Designing a nanobody against a DUF1203 domain-containing protein

The target is a DUF1203 domain-containing protein from Actinomycetes.

Target sequence: MSDYLIHPLNERGTGGVAVTAGGGEPLRCCLRYATAGEEMALFNYEQPLPGDGPYQQKGAVFTHAEDCAGPASVTAYPREWVGRPQALRAYDARGWIHPSTHVHDGADPDAAIASVLAHPEVVEAHSHNLGYGCYMFRVTRR

Starting nanobody, numbered sequentially along the chain: QVQLVESGGGLVQVGGSLRLSCVVSGSVSNNPLMGWYRQAPGKRREMVADIDWSGDTDYAGSVKGRFTISRDNAKKTSYLQMNNVKPEDTGVYYCRLFNGGEYWGQGTQVTVSS

Computed backbone of the complex, before any changes:
């Protein structure tokens, strides 16, 4: 059973660039690929971390432009994104990188997430696509 | 805008049963995780049970086999059926909703008396 929660973006793209989807853009509000014609925002998202540590990151993300129903589940890995390689950045309660941080190929994302959350000092992990390094979502224990 | 209202708390004898309800009002995404937490005096708030939109449940070890969480998506309501209650179950029970945002009810007191 999944022992983690996935945190989609509940923030709307205030001050972002309005974009009509061409199809296939990864929406962080609902954790799926956009279909052609959906109205999106592209904006610079500051990933939330505890404390004021030096590991804060920002980067471009897509969300729906308007209110969104959210993901199909907050307790299951996004089905469309299985098999997509990820960097899992594990963080402790200070918001500092934890050594359990690693790359996985996306074939068994539940096991990868479980491995970082099994460390009691890890309070959350962020998943980033490889290549451009884009933030996808964060996870915490259930 | 989102509000959670618990009901069904009160006094119950050891070994008895009680059913808690949590009604959600306002706009919420279709697929929230709904849960129940409790806090005894002088202790930290602890998870009791939760249930996702598909009916998948999780329970604290101390309540497994005695408590059952369920939900009615049409009524936007979760239920906690508490059976065979023990003195250690005494506390304030809080409804929680998680959909990427986190929402809490104000709590309902459950008191288990011998």

All structures and effects on binding described here are computed rather than measured, so they may be mistaken.

What does Gly100Ser do in the binder's CDR3, given that the starting design has no reliable placement on the target? It ranks lower. The variant cannot be placed either, so no contact explains the drop, and the start remains the baseline.

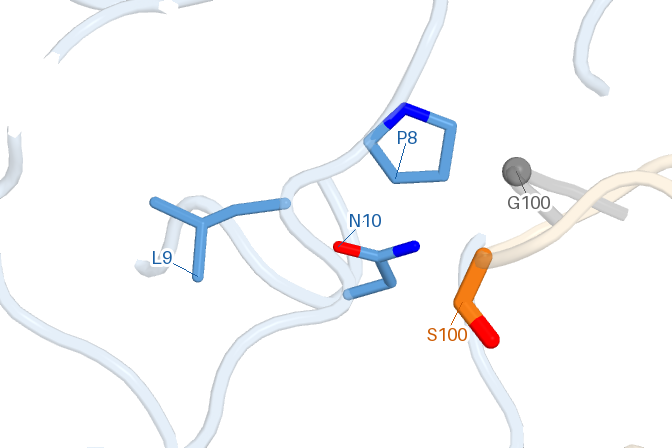
Gly100Ser near target Pro8, Leu9 and Asn10, with the old side chain gray, the new one orange and target residues blue. Each close-up shows one of several predicted models, with close polar atoms joined by dashes; only those that persist from model to model count as bonds in the text.

How does Asp58Glu fare, lengthening a CDR2 acid that has no assignable contacts? The rank is about the same, the binding mode stays unresolved, and the mutation is set aside.

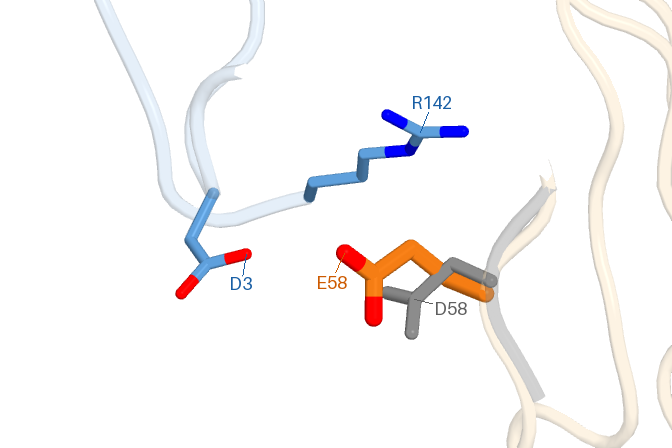
Asp58Glu with target Asp3 and Arg142.

What about the same swap elsewhere in CDR2, Asp52Glu, again with no known partners? This design ranks higher and becomes the baseline. It now has a defined pose, in which Glu52 hydrogen bonds to target Ser73 and Thr75 and to the backbone of Val74 and Thr75. The extra methylene probably lets the carboxylate reach this loop.

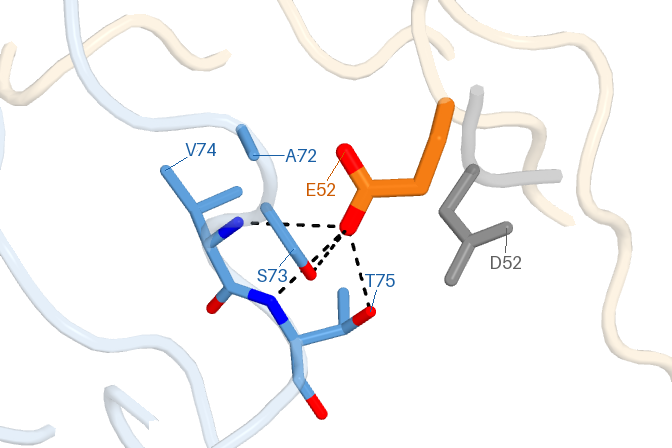
Asp52Glu with target Ala72 through Thr75.

What follows from Asn30Asp + Asn31Leu + Asp58Ser + Gly100Ser? In CDR1, Asn30 hydrogen bonds to target Asn10 and Asn31 pairs backbones with target Ala69. Asp58 forms a salt bridge with target Arg142, and the Gly100 backbone bonds to target His7. The variant ranks far lower and is dropped. It has no dependable pose, perhaps because several polar links are disturbed at once.

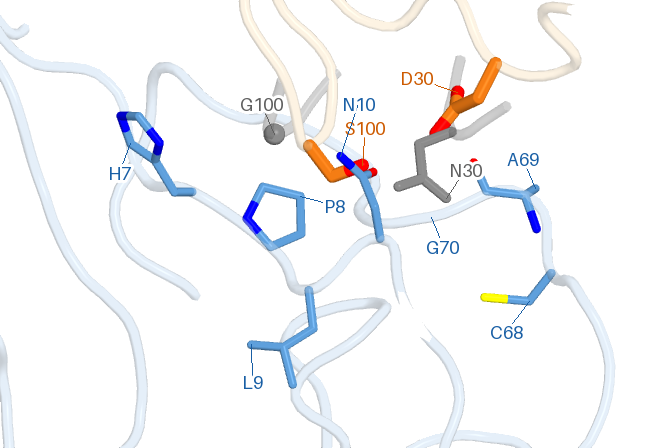
Asn30Asp and Gly100Ser laid onto the earlier pose, with target His7 through Asn10 and Cys68 through Gly70.

Does Asn31Glu matter, replacing the residue that rests against target Ala69? The rank hardly moves, and the baseline stays. Glu31 makes no lasting contact, while binder Asn30 trades target Asn10 and Gly70 for backbone bonds to Ala69 and Pro71. The gains and losses may cancel.

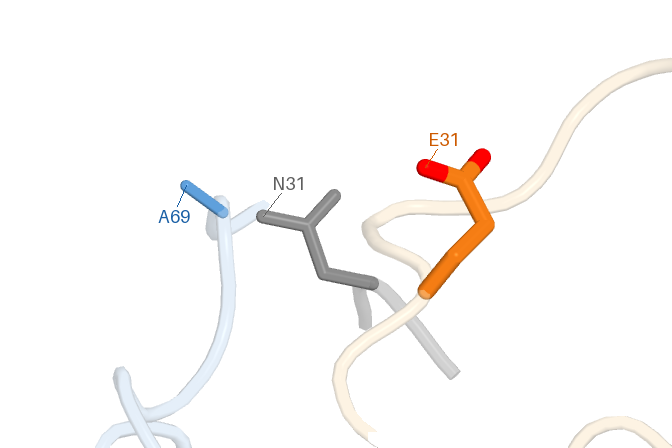
Asn31Glu with target Ala69.

And if that same neighbor of target Ala69 becomes aromatic, through Asn31Tyr? The design ranks far higher and is carried forward. Tyr31 itself has no persistent partner, but binder Ser29 and Asn30 gain hydrogen bonds to the target backbone at Cys68 and Ala69, as Asn30 releases target Asn10. The effect may come through the shape of CDR1, although Glu31 caused a partly similar shift without benefit, so the contacts do not fully explain it.

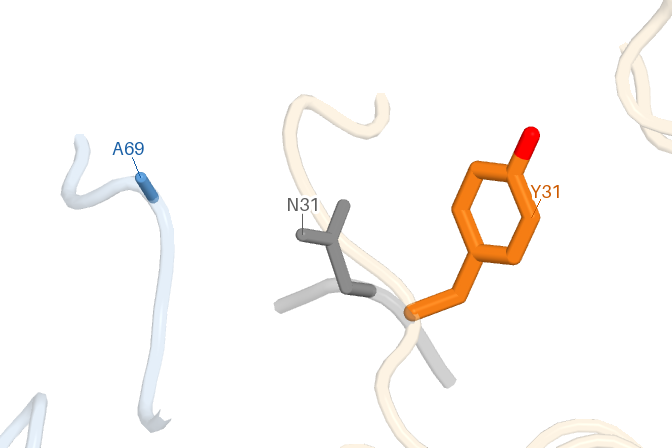
Asn31Tyr with target Ala69.

Where does Ser29Phe + Tyr31Ile + Pro32Tyr + Trp53Arg lead? Ser29 bonds to the backbone of target Cys68 and Pro32 touches target Val74, while Tyr31 and Trp53 have no regular partners. This step ranks higher and sets the new baseline. Tyr32 lies against target Pro8, Gly70, Pro71 and Val74, and Arg53 bonds to the backbone of target Ala69 and Pro71. Phe29 and Ile31 make no stable contact, and binder Asn30 takes over the bond to Cys68. A broad ring and a long hydrogen bond donor plausibly suit this surface, though neither is tested alone.

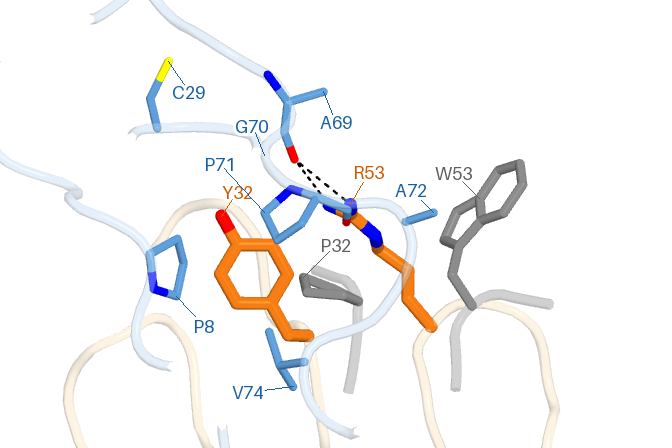
Pro32Tyr and Trp53Arg with target residues including Pro8, Ala69, Pro71 and Val74.

How does Asn30His + Glu52Pro + Arg53Gln + Asp58Leu compare? Asn30 and Arg53 bond to the target backbone, Glu52 holds target Ser73 and Thr75, and Asp58 pairs with target Arg142 while sitting near the like charge of target Asp3. The result ranks far lower and is discarded. His30 preserves the old contacts, but Pro52 merely touches Thr75, Gln53 disengages, and Leu58 meets target Met1 and Arg142 without a salt bridge. New bonds from binder Tyr37 and Asp56 to Arg142 apparently cannot replace the lost polar pairing.

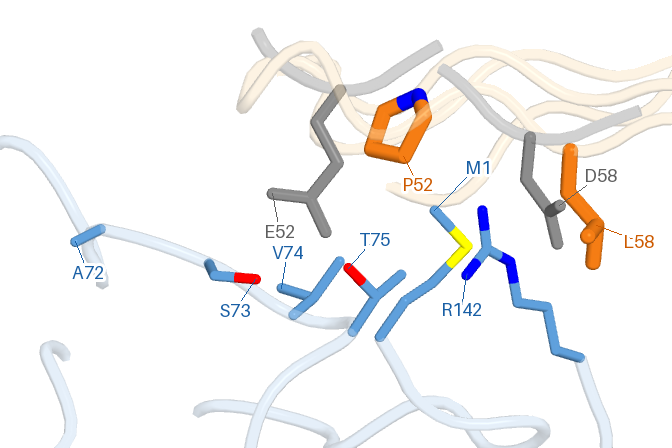
Glu52Pro and Asp58Leu with target Met1, Ala72 through Thr75 and Arg142.

What happens with Tyr32Asn + Glu52Ile + Asp56Asn + Gly101Asp? Tyr32 covers the patch around target Pro71 and Glu52 bonds to target Ser73 and Thr75, whereas Asp56 and Gly101 only graze target Met1 and Asn10, respectively. The design ranks far lower, leaving the baseline in place. It can no longer be positioned reliably. Losing the ring and the Glu52 carboxylate is a likely cause, but the mutations cannot be separated.

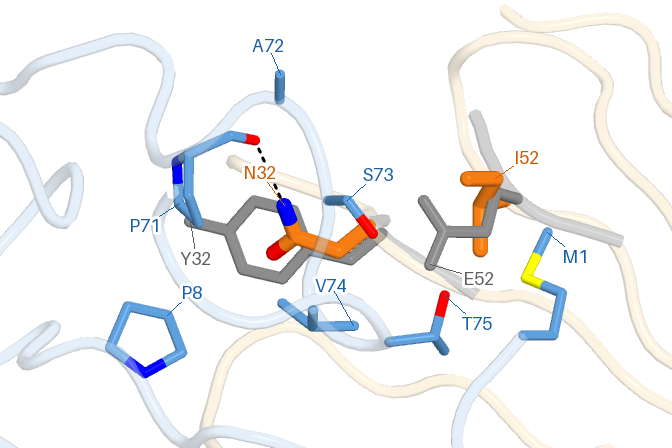
Tyr32Asn and Glu52Ile with target Met1, Pro8 and Pro71 through Thr75.

Does Thr57Ala make a difference, when this CDR2 threonine only brushes target Met1? It ranks lower and is not kept. Ala57 is out of contact, binder Leu33 leaves target Arg142, and Glu52 loses its bond to the backbone of target Thr75. In this design, threonine may help position its neighbors.

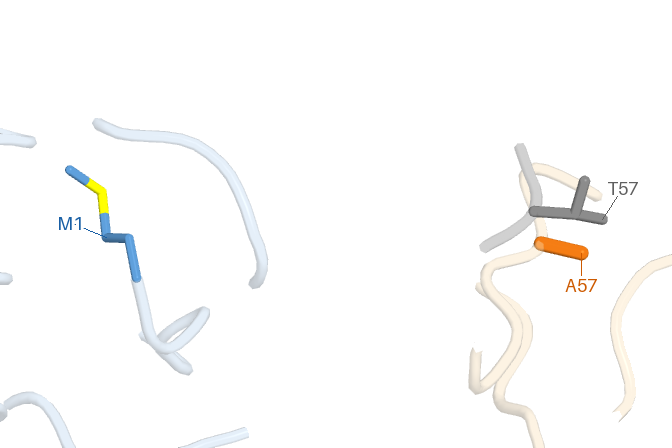
Thr57Ala with target Met1.

What does a hydroxyl do in Phe98Tyr, on a CDR3 ring that sits against target Leu5, His7 and Val74? The variant ranks lower, so the baseline holds. Tyr98 keeps those contacts and adds hydrogen bonds to target His7 and the Ile6 backbone. Binder Phe29 and Arg53 also gain contacts, while Leu33 loses target Arg142. These changes do not readily explain the drop, although burying a hydroxyl can cost more than its bonds repay.

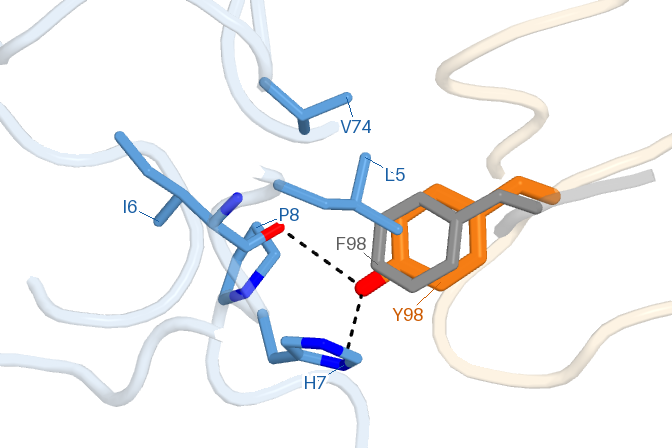
Phe98Tyr with target Leu5 through Pro8 and Val74.

What of Asn30Gln + Phe98Tyr + Gly100Asn + Gly101Asn? Asn30 contacts target Cys68 and Ala69, Phe98 sits as before, and the glycines skim the area around target His7 and Asn10. The combination ranks higher and becomes the baseline. Gln30 keeps the Cys68 bond and reaches Asn10, and Tyr98 makes the same bonds as in the previous step. Asn100 rests on target His7 and bonds to Asn10 and the Pro8 backbone, while Asn101 stays free. Binder Phe29 settles against target Asp67, Cys68 and Ala69. Since Tyr98 alone ranks lower, the gain presumably comes from its companions or from their interplay with it.

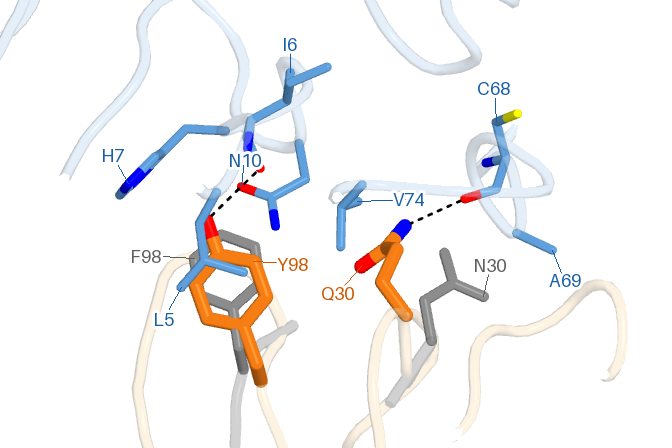
Phe98Tyr and Asn30Gln with target residues including Ile6, His7, Asn10 and Cys68.

How does the design respond to Phe29Gln + Glu52Tyr + Arg53Gln + Ser54Arg? Phe29 lies along target Asp67 through Ala69, Glu52 bonds to Ser73 through Thr75, and Arg53 and Ser54 hold the target backbone in between. It ranks far lower and is left behind. Both glutamines largely lose contact, Tyr52 retains hydrogen bonding only to Thr75, and the salt bridge from binder Asp58 disappears. Arg54 also approaches target Arg32, so repulsion may compound the losses.

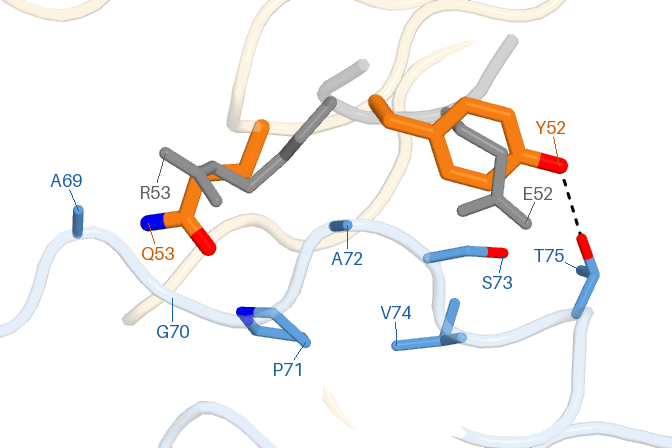
Glu52Tyr and Arg53Gln with target Ala69 through Thr75.

What comes of Tyr32His + Arg53Lys + Ser54Arg + Thr57Phe? Tyr32 covers its patch and bonds to target Asn10, Arg53 and Ser54 engage target Gly70 through Ala72, and Thr57 lightly touches target Met1. The step ranks far lower, and the baseline is unchanged. His32 loses Gly70 and Asn10, Lys53 bonds only to the backbone of target Ala69, and Arg54 loses the backbone pairing with Ala72. Phe57 stays marginal, while binder Phe29 and Asn100 give up some of their contacts. Keeping a ring at 32 and a charge at 53 seems insufficient in this combination.

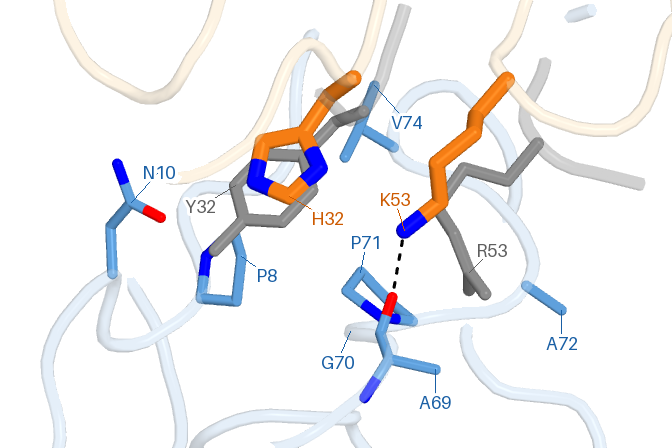
Tyr32His and Arg53Lys with target Pro8, Asn10, Ala69 through Ala72 and Val74.

What does Thr57Ala do on the present baseline, where the threonine still just reaches target Met1? This time the rank is essentially level, and Thr57 is retained. Ala57 has no contact, but nothing else is lost, suggesting that its earlier cost depends on the surrounding sequence.

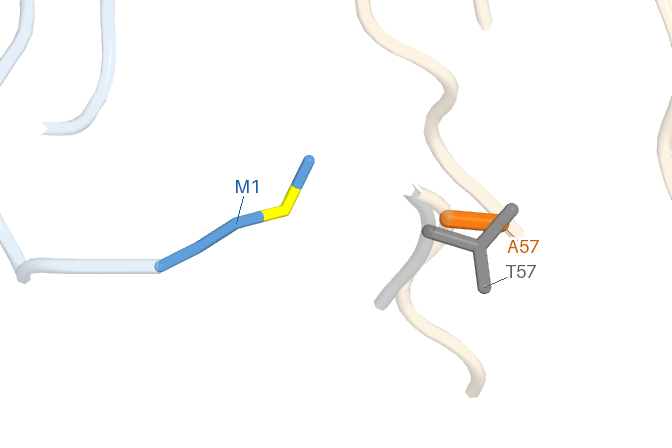
Thr57Ala beside target Met1.

Where does Ile51Leu + Arg53Phe + Ser54Ile + Asn100Ala land? Ile51 has no regular target partner, Arg53 and Ser54 bond to the loop around target Ala72, and Asn100 bonds to target Pro8 and Asn10. It ranks far lower and is not adopted. No clear pose emerges, possibly because nonpolar side chains cannot supply the hydrogen bonds of Arg53 and Asn100.

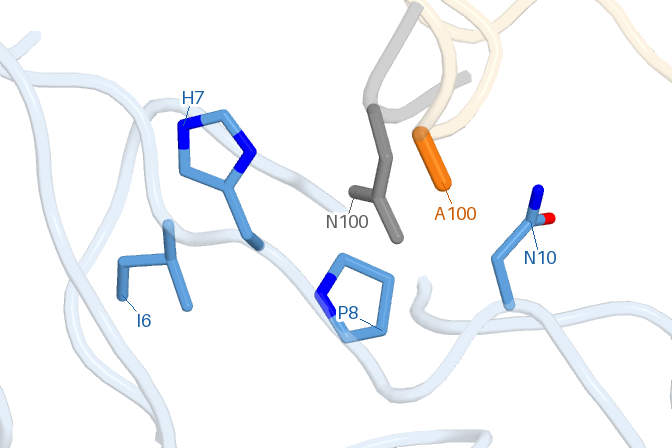
Asn100Ala with target Ile6, His7, Pro8 and Asn10.

What is the effect of Phe29Gly + Gln30Arg + Arg53Tyr + Tyr98His? Phe29, Gln30 and Arg53 line the target loop from Asp67 to Ala72, and Tyr98 engages target Leu5 through His7 and Val74. This variant ranks far lower, so the baseline stands. Its placement is uncertain, which may reflect disturbing all three CDRs together, and no single mutation can be blamed.

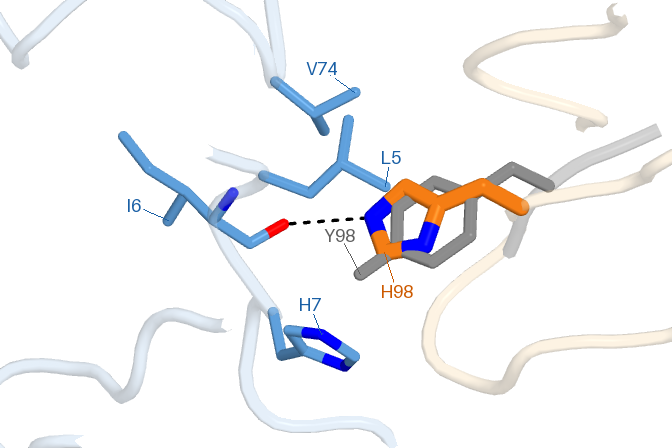
Tyr98His with target Leu5, Ile6, His7 and Val74.

The best design overall carries Ser29Phe + Asn30Gln + Asn31Ile + Pro32Tyr + Asp52Glu + Trp53Arg + Phe98Tyr + Gly100Asn + Gly101Asn. It ranks far higher than the start, and its interface is predicted with confidence.

Final sequence: QVQLVESGGGLVQVGGSLRLSCVVSGSVFQIYLMGWYRQAPGKRREMVADIERSGDTDYAGSVKGRFTISRDNAKKTSYLQMNNVKPEDTGVYYCRLYNNNEYWGQGTQVTVSS

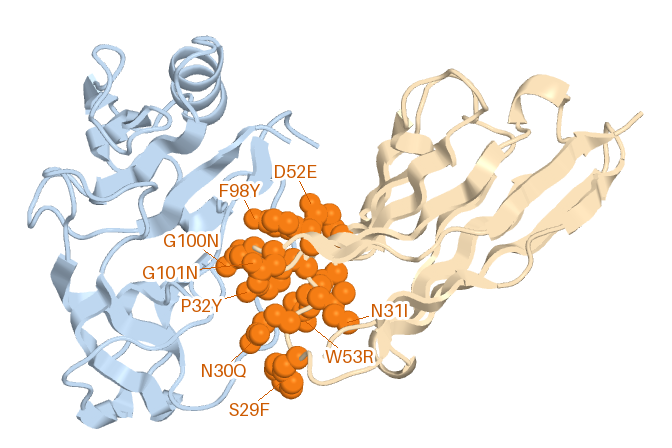
The final complex, with the target pale blue, the binder pale orange and side chains that differ from the start as orange spheres.

The predictions favor a binder that follows the target loop from Asp67 to Thr75 and hydrogen bonds to its backbone. The clearest case is glutamate at binder position 52, which outranks aspartate as a single mutation and reaches target Ser73 through Thr75. Support for its neighbors comes from combined mutations: a long donor, arginine, at 53 and a small serine at 54. Binder Asp50 and Asp58 add salt bridges to target Arg142.

In CDR1, the favored design has aromatic rings at 29 and 32 to lie against that loop, and glutamine at 30 to span target Cys68 and Asn10. Position 31 can matter greatly without a lasting contact of its own. In CDR3, a ring at 98 covers target Leu5, His7 and Val74, with tyrosine favored only alongside other mutations. Binder Asn100 and the backbone of Asn99 supply hydrogen bonds around target Pro8 and Asn10.

The predictions disfavor combinations that replace Glu52, Arg53 or Asp58, shrink Phe29 or Tyr32, put nonpolar groups in place of hydrogen bonding side chains, or bring a positive charge at 54 near target Arg32. They also show that extra hydrogen bonds do not guarantee a higher rank, so each mutation needs judging in the sequence that will carry it.